Substitutions in a nanobody against a putative small secreted protein from Bacillaceae

The target was a putative small secreted protein from Bacillaceae.

Target sequence: MSWRKFFIGVGVGFAAAYILNASLDKKMISSEKALALAKNAFKQSGPIVGSWIQTNPEKYEKDHFVYDVYKGGISRETEQYEFIIDAYTGKILETRKL

Starting nanobody, numbered sequentially along the chain: EVQLVESGGGLVQPGGSLTLSCAASGSTFSSYNMAWYRQAPGKKRELVAGIRKNGNPLYMDSVKGRFTISRDNAKNSVYLQMNSLRAEDTAVYYCTAITSDSGWLSASGYWGQGTLVTVSS

Modelled complex:
Amino acid sequence: MSWRKFFIGVGVGFAAAYILNASLDKKMISSEKALALAKNAFKQSGPIVGSWIQTNPEKYEKDHFVYDVYKGGISRETEQYEFIIDAYTGKILETRKL
Amino acid sequence: EVQLVESGGGLVQPGGSLTLSCAASGSTFSSYNMAWYRQAPGKKRELVAGIRKNGNPLYMDSVKGRFTISRDNAKNSVYLQMNSLRAEDTAVYYCTAITSDSGWLSASGYWGQGTLVTVSS
Repeated sequence: MSWRKFFIGVGVGFAAAYILNASLDKKMISSEKALALAKNAFKQSGPIVGSWIQTNPEKYEKDHFVYDVYKGGISRETEQYEFIIDAYTGKILETRKL
Repeated sequence: EVQLVESGGGLVQPGGSLTLSCAASGSTFSSYNMAWYRQAPGKKRELVAGIRKNGNPLYMDSVKGRFTISRDNAKNSVYLQMNSLRAEDTAVYYCTAITSDSGWLSASGYWGQGTLVTVSS
């Protein structure tokens, strides 16, 4: 019973910290803003002729962490890329040339 | 293997609306990502919209907010609602079924015969 009380105390502390973090979290950026950020990053290396982004975020695991992300794509005249962008920060987590 | 038949194309004035339909036949429709591509005369084929098997839609930048893709797995169908049509939307529209969550811009998969959309005043 004492270790259960310890677990309840730790659990309450974790839940309170989680609730505080969730209350302090910014809203997810829209898929439109996420695509704009991705396009700006890719334009630094050359012009873009096409782009797409998924409308809804999804869970993505990388290095044992789980992110909320948008997946999208960028095309240039002869090159195509897919990207994964963090739905809260707008940082590109991965790119893959196709 | 899947077979795809598009319908709903036609002539429409700028600012008008059309609904494209794609009927799929074959097993496991629900296991495919579905997409609409278009090809205007003298242009390369381009992605317009896609919808993943989990229902998450995606759009090219120029159509987002004007076009809506949806799927109905019970009817083995995918739809493209096109609103606020512009002259540059004139193209043959193709329905596609693909198995990969990547390569949307590479256009790999099964293809329909296409349906013509003309936007002209």

All structures and binding effects here are computed predictions that experiments would have to confirm.

1. The first trial was S102F, in the binder's CDR3, where serine only grazed the target's Glu82 and Arg96. The variant ranked about level with the starting design, which remained the incumbent. Phenylalanine packed against target Glu82, Phe83, Ile84 and Arg96, but binder Arg52 lost its hydrogen bond to target Gln54, and binder Trp104 came off target Trp52. The gains and losses may have cancelled out.

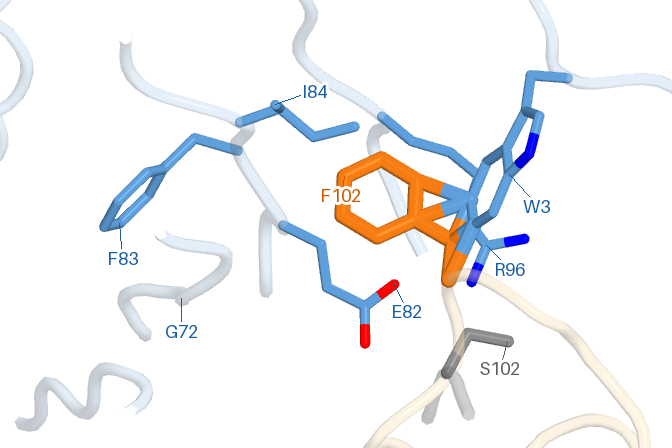
S102F, with the old side chain in gray, the new one in orange, and target residues including Glu82, Phe83, Ile84 and Arg96 in blue. In every panel, a dashed line is a polar contact in that particular model; the description keeps to bonds found in a majority of the models.

2. N56S shortened a CDR2 asparagine that lay against target Gln54 and the target's own Asn56, hydrogen bonding to the latter's backbone. It scored far below the incumbent. The variant could not be placed reliably on the target. Serine can also form hydrogen bonds, but it may have been too short to reach that backbone.

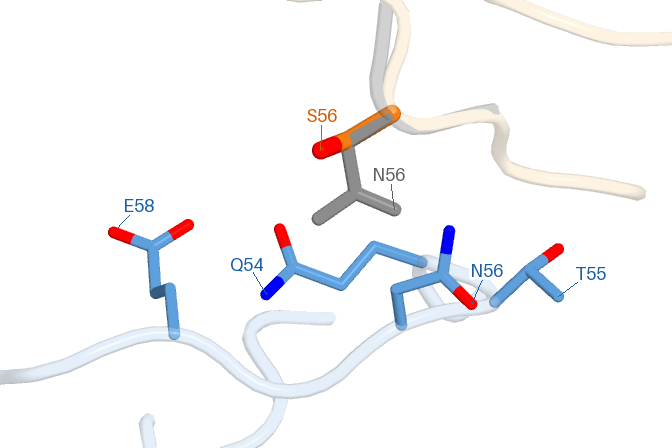
N56S, overlaid on the earlier pose, with target Gln54, Thr55, Asn56 and Glu58.

3. Y59V changed a CDR2 tyrosine whose main chain was hydrogen bonded to that of target Ile53, in a strand. This substitution ranked lower, and its binding mode was uncertain. Valine has the same backbone groups, so the original contact does not explain the drop.

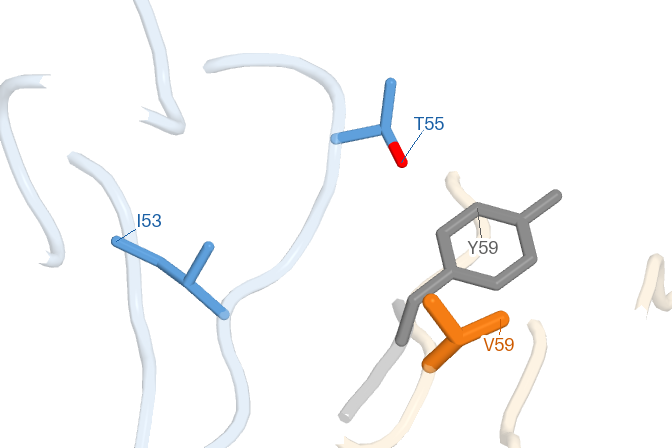
Y59V beside target Ile53 and Thr55.

4. S106R replaced a CDR3 serine that hydrogen bonded through its backbone to target Gln80. The variant scored above the incumbent and took its place. Arginine rested against target Leu98, while in the binder's framework Met60 met target Gly50 and Lys64 gained a salt bridge to target Glu32. Arginine's long aliphatic stem may have suited a nonpolar residue beyond serine's reach, though the framework contacts could also have contributed.

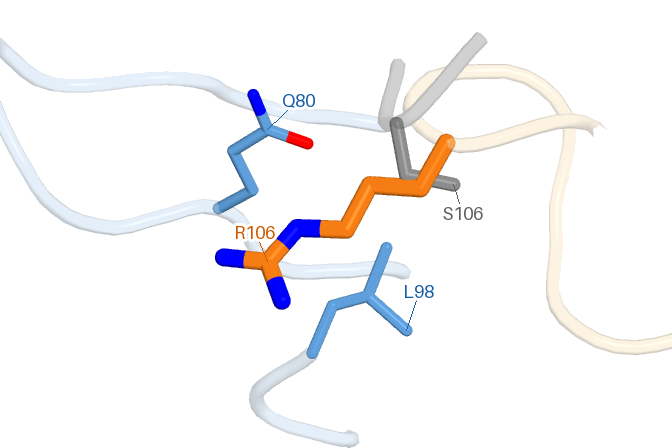
S106R with target Gln80 and Leu98.

5. With Arg106 carried forward, L105H altered the neighboring CDR3 leucine, which sat against target Trp52 and Gln80. It ranked far lower, and no dependable pose emerged. A plausible reading is that the surface around the tryptophan favored a nonpolar partner, since burying histidine's ring nitrogens is costly unless they find hydrogen bonds.

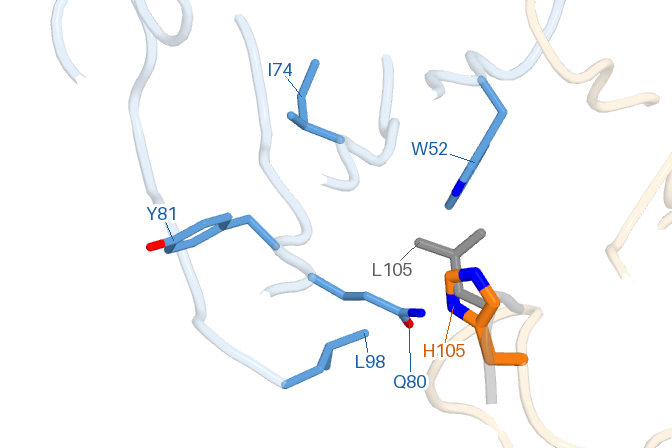
L105H, overlaid on the earlier pose, with target Trp52, Ile74, Gln80, Tyr81 and Leu98.

6. L58V changed a CDR2 leucine that contacted target Trp52 and Gln54. The result scored far below the incumbent. Its placement was too uncertain for new contacts to be read. Valine branches right next to the backbone, and that bulk may have fitted poorly where the binder's main chain ran close alongside the target's.

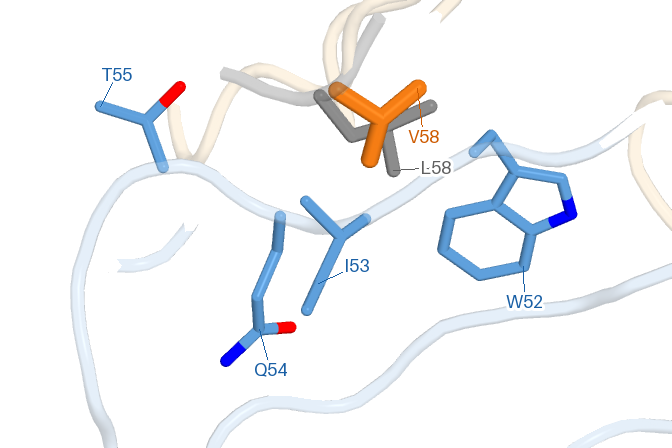
L58V with target Trp52, Ile53, Gln54 and Thr55.

7. P57Q replaced the CDR2 proline that packed against target Thr55 and made backbone hydrogen bonds to it. This trial ranked far lower and gave no trustworthy complex. Proline restricts its own backbone, so it probably held this segment in a shape suited to pairing with the target, which a flexible glutamine would do less well.

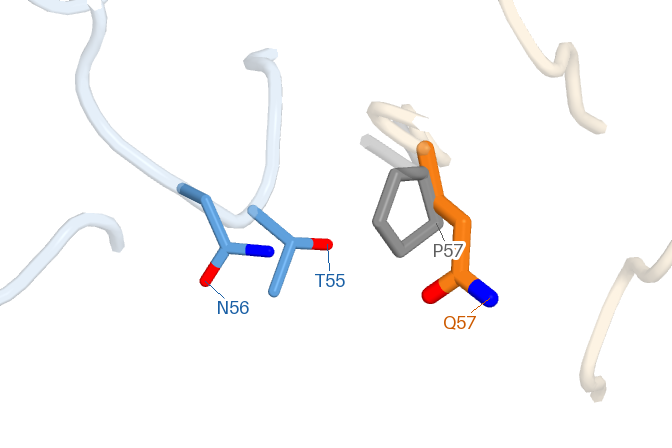
P57Q near target Thr55 and Asn56.

8. N56H put a ring in place of the CDR2 amide that touched target Gln54 and bonded to the backbone of target Asn56. The variant scored far below the incumbent, with its pose unresolved. Taken with the serine result, this suggested that polarity was not enough here, and that asparagine's particular length and shape mattered.

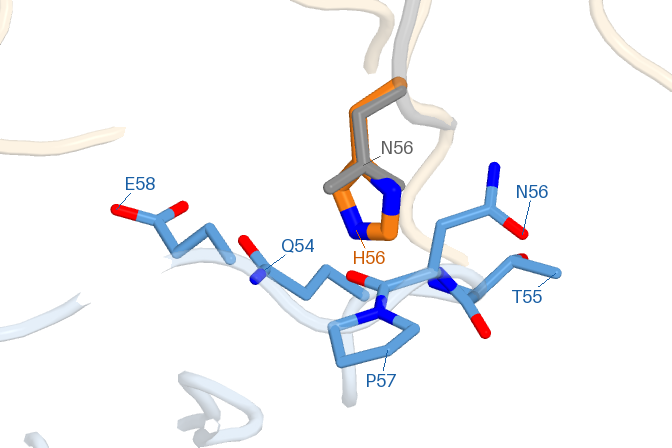
N56H, overlaid on the earlier pose, with target Gln54 through Glu58.

9. L58M offered an unbranched side chain where binder Leu58 met target Trp52 and Gln54. It ranked far lower. Methionine kept both contacts and added target Ile53, but binder Met60, Lys64 and Trp104 lost their packing against target Gly50, Glu32 and Trp52, respectively. Making room for the longer chain may have disturbed the fit elsewhere.

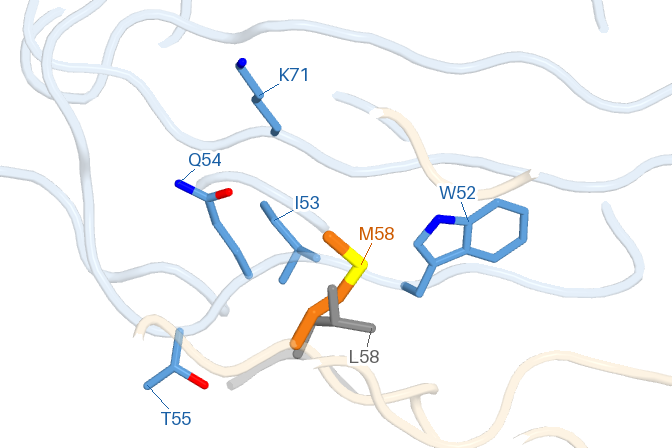
L58M among target Trp52, Ile53, Gln54, Thr55 and Lys71.

10. L58A cut the same leucine, still lying against target Trp52 and Gln54, down to a methyl group. This variant ranked higher and became the incumbent. Alanine retained both partners, and binder Trp104 gained packing with target Lys71, Glu82 and Phe83. Some contacts went, including the main-chain hydrogen bond between binder Asp61 and target Ser51. Alongside valine and methionine, the result suggested a tight site where a small side chain let the surrounding loops settle better.

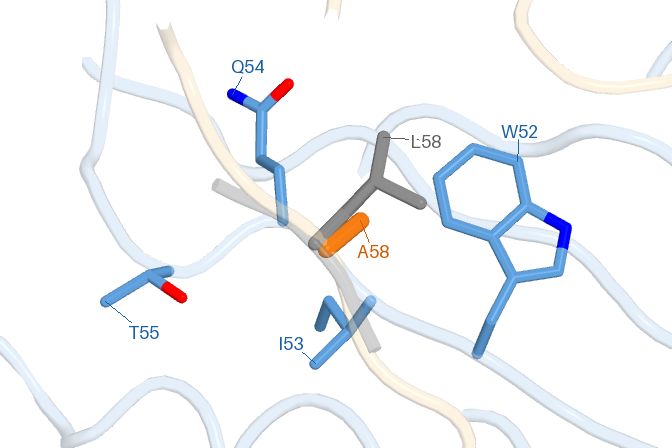
L58A facing target Trp52, Ile53, Gln54 and Thr55.

11. Y59L+R106T was made on the design carrying Ala58 and Arg106. Binder Tyr59 had paired with the backbone of target Ile53, and Arg106 had touched target Gln80 and Leu98. The pair scored far below the incumbent. Leucine preserved the backbone bond and threonine contacted target Glu82 and Leu98, but binder Arg52 lost its hydrogen bond to target Gln54. Either substitution could have been responsible, although the earlier Y59V result suggested that the tyrosine side chain had value.

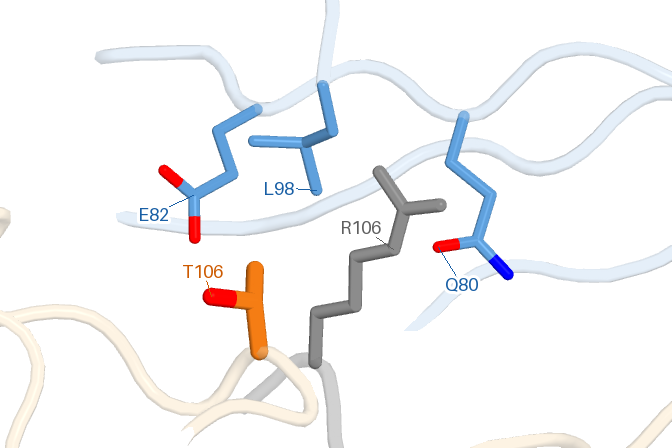
R106T with target Gln80, Glu82 and Leu98.

12. A107G removed the methyl group from a CDR3 alanine that had no consistent contact with the target. It ranked far lower. Glycine made no lasting contact either, and hydrogen bonds appeared from binder Asp61 to target Ser51 and from binder Arg106 to target Gln80, so the contacts do not account for the result. Glycine may have made the loop more flexible and costlier to order.

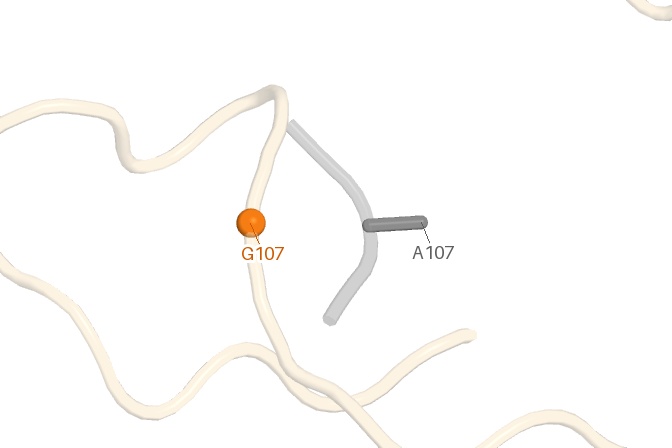
A107G, with the earlier binder overlaid on the new pose and no target residue near enough to draw.

13. S102V+R106L made two CDR3 positions hydrophobic. In the incumbent, Ser102 just brushed target Leu98, while Arg106 lay against target Gln80 and Leu98. The combination scored below the incumbent. Val102 packed against target Arg96 and bonded to it through its own backbone, and Leu106 met target Trp52 and Leu98. Losing a positive charge near target Glu82 might have outweighed the new packing, but the two substitutions were not tested separately.

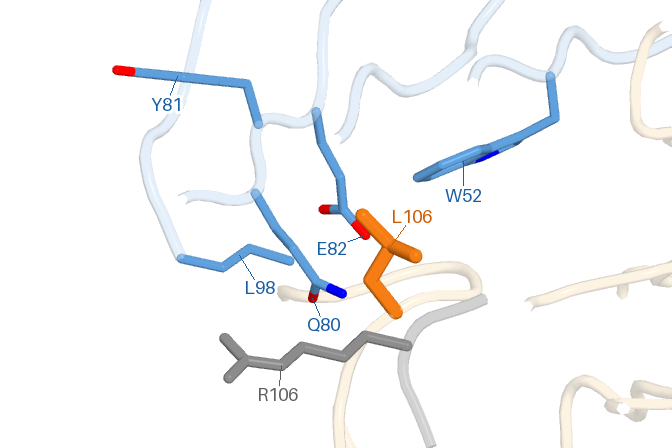
R106L with target Trp52, Gln80, Tyr81, Glu82 and Leu98.

14. R52Y+W104L changed CDR2 and CDR3 together. Binder Arg52 had a hydrogen bond to target Gln54 and a salt bridge to Glu58, but sat near the target's similarly charged Lys71. Binder Trp104 covered target Trp52, Lys71, Glu82, Phe83 and Ile84, with a backbone hydrogen bond to Glu82. The variant ranked higher, and both substitutions were carried forward. Tyr52 packed against target Gln54 and Lys71, while binder Asn54 and Asn56 took up hydrogen bonds to target Glu58. Leu104 kept the Trp52 contact and the Glu82 bond, and binder Arg106 left target Leu98. Relieving the charge repulsion while still satisfying Glu58 may have helped, as may a more compact CDR3 residue, but neither substitution can be credited alone.

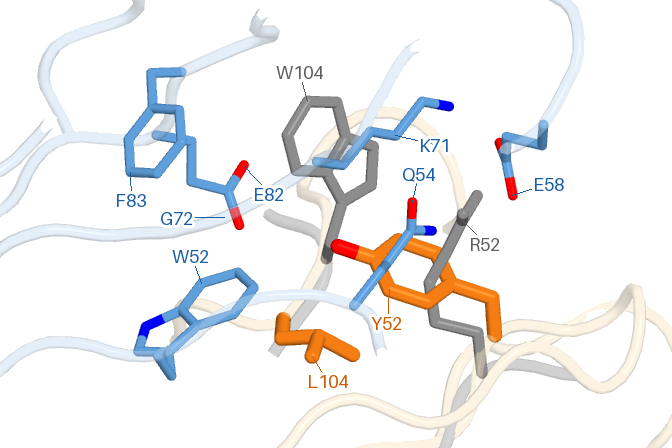
R52Y+W104L with target residues including Trp52, Gln54, Glu58, Lys71 and Glu82.

15. L104H+L105T replaced adjacent CDR3 leucines in the new incumbent. Both touched target Trp52 and made backbone hydrogen bonds to Glu82, and Leu105 also packed against target Gln80, Tyr81, Glu82 and Leu98. The variant scored far below the incumbent and had no reliable bound arrangement. As with L105H, the likely cost was more polar side chains on a patch that favored hydrophobic cover, though each position's share was unclear.

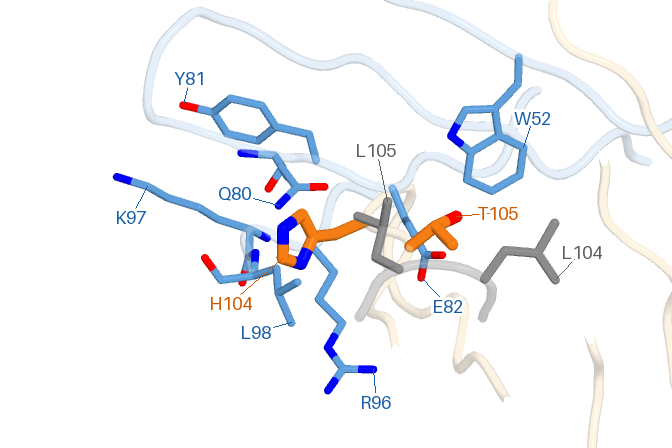
L104H+L105T, overlaid on the earlier pose, with target residues including Trp52, Gln80, Tyr81, Glu82 and Leu98.

16. N54S+A58G shrank two CDR2 residues: Asn54, which hydrogen bonded to target Glu58, and Ala58, which sat against target Trp52 and Gln54. Together they ranked far lower. Ser54 had no persistent partner, Gly58 only skimmed the target, and binder Asn56 lost its hydrogen bond to target Gln54. Position 58 may have needed a methyl group for packing and backbone restraint, but the lost bond at position 54 could also explain the drop.

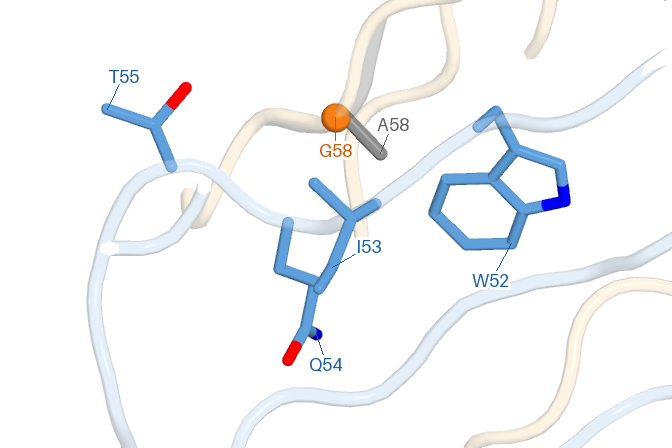
A58G with target Trp52, Ile53, Gln54 and Thr55.

17. N56H was tried again in the changed background, where the binder's asparagine hydrogen bonded to target Gln54, Asn56 and Glu58. Once more it scored far below the incumbent. Histidine leaned against target Asn56 and Glu58 without making any of those bonds, and binder Ala58 and Leu104 lost contact with target Trp52. This supported the idea that the ring could not reproduce the amide's hydrogen bond geometry.

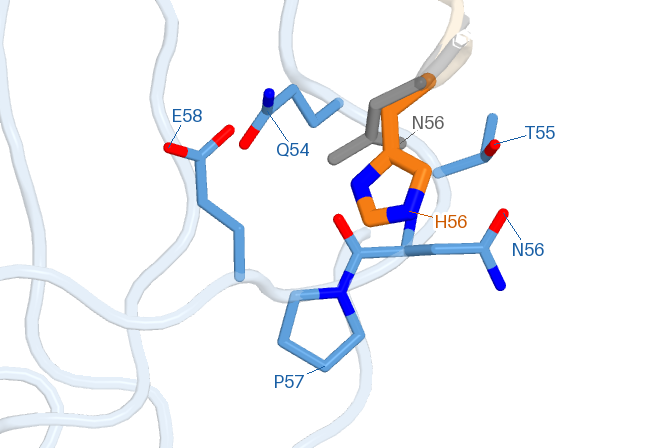
N56H beside target Gln54, Thr55, Asn56, Pro57 and Glu58.

18. P57H+G103Q exchanged the CDR2 proline, which packed and hydrogen bonded at target Thr55, and a CDR3 glycine that lightly touched target Glu82. This design ranked far lower. His57 kept the main-chain pairing with Thr55 but lost the packing and the other hydrogen bond, while Gln103 gained packing and a backbone bond to Glu82. Binder Asn54 and Asn56 lost their bonds to target Glu58 and Gln54, respectively. A loosened CDR2 would agree with P57Q, although G103Q may have added to the cost.

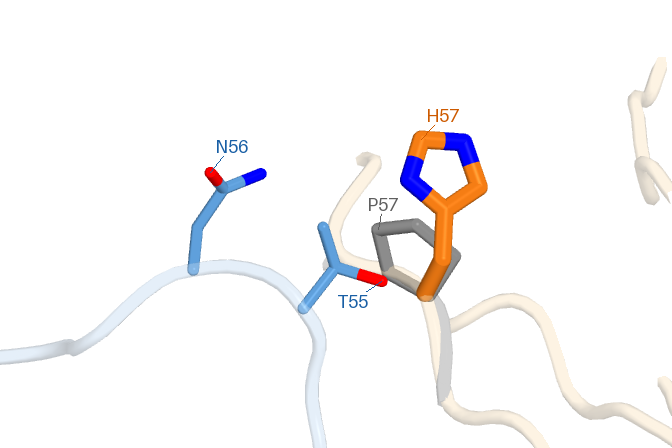
P57H next to target Thr55 and Asn56.

19. S102E+G103P changed two CDR3 residues at the fringe of the interface, both in faint contact with target Glu82, and Ser102 also with target Arg96. It scored far below the incumbent. Glu102 found no stable partner, while Pro103 packed against target Glu82 and Leu98. In CDR2, Tyr52 came off target Lys71, and the same two asparagine hydrogen bonds were lost as in the previous trial. Proline may have reshaped CDR3 and shifted the binder, or the new acid may have been repelled by Glu82.

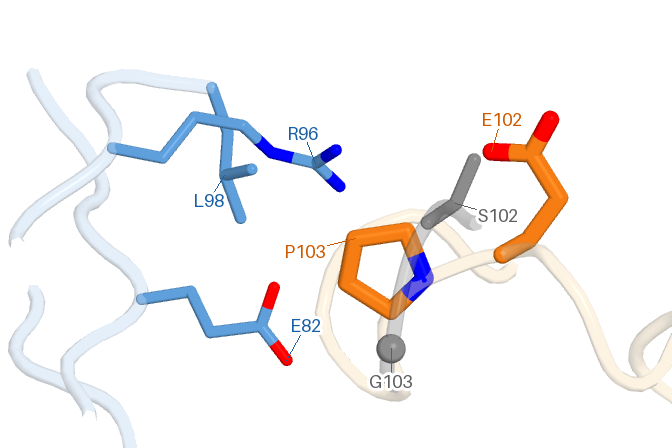
S102E+G103P with target Glu82, Arg96 and Leu98.

The best design overall was the variant from trial 14, carrying R52Y+L58A+W104L+S106R relative to the start. It ranked far higher than the starting nanobody, and its interface was predicted with confidence.

Final sequence: EVQLVESGGGLVQPGGSLTLSCAASGSTFSSYNMAWYRQAPGKKRELVAGIYKNGNPAYMDSVKGRFTISRDNAKNSVYLQMNSLRAEDTAVYYCTAITSDSGLLRASGYWGQGTLVTVSS

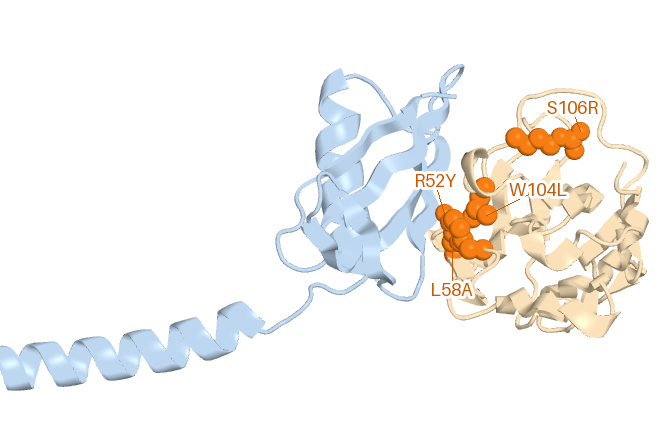
The whole final complex, with the target in pale blue, the binder in pale orange and the side chains that differ from the start as orange spheres.

Overall, the predictions favored a CDR2 that ran closely along target Trp52 to Glu58, with binder Pro57 and Tyr59 pairing their backbones with target Thr55 and Ile53. They favored keeping both residues, along with asparagine at binder position 56 for its hydrogen bonds and a small alanine at 58. The preferred design also set a neutral Tyr52 beside target Lys71, a change tested only together with Leu104, and left binder Asn54 and Asn56 to engage target Glu58.

Around target Trp52, the predictions favored nonpolar cover, supplied by binder Leu47, Ala58, Leu104 and Leu105, with the two CDR3 leucines also bonding through their backbones to target Glu82. Arginine was the preferred residue tried at binder position 106, although it had no steady contact in the final complex. Framework Asp61 and Lys64 formed salt bridges with Lys39 and Glu32 on the target's helix, but were never varied.

The predictions disfavored valine or methionine at binder position 58, a polar residue at 105, glycine at 107, and every replacement tried for binder Asn56, Pro57 and Tyr59. Glycine at 58 and larger residues at 103 also fared poorly, though only paired substitutions tested them. Extra contacts at 102 and 103 never came with a gain in predicted binding, so preserving the CDR2 hydrogen bonds and the packing around target Trp52 appeared to matter more than widening the interface.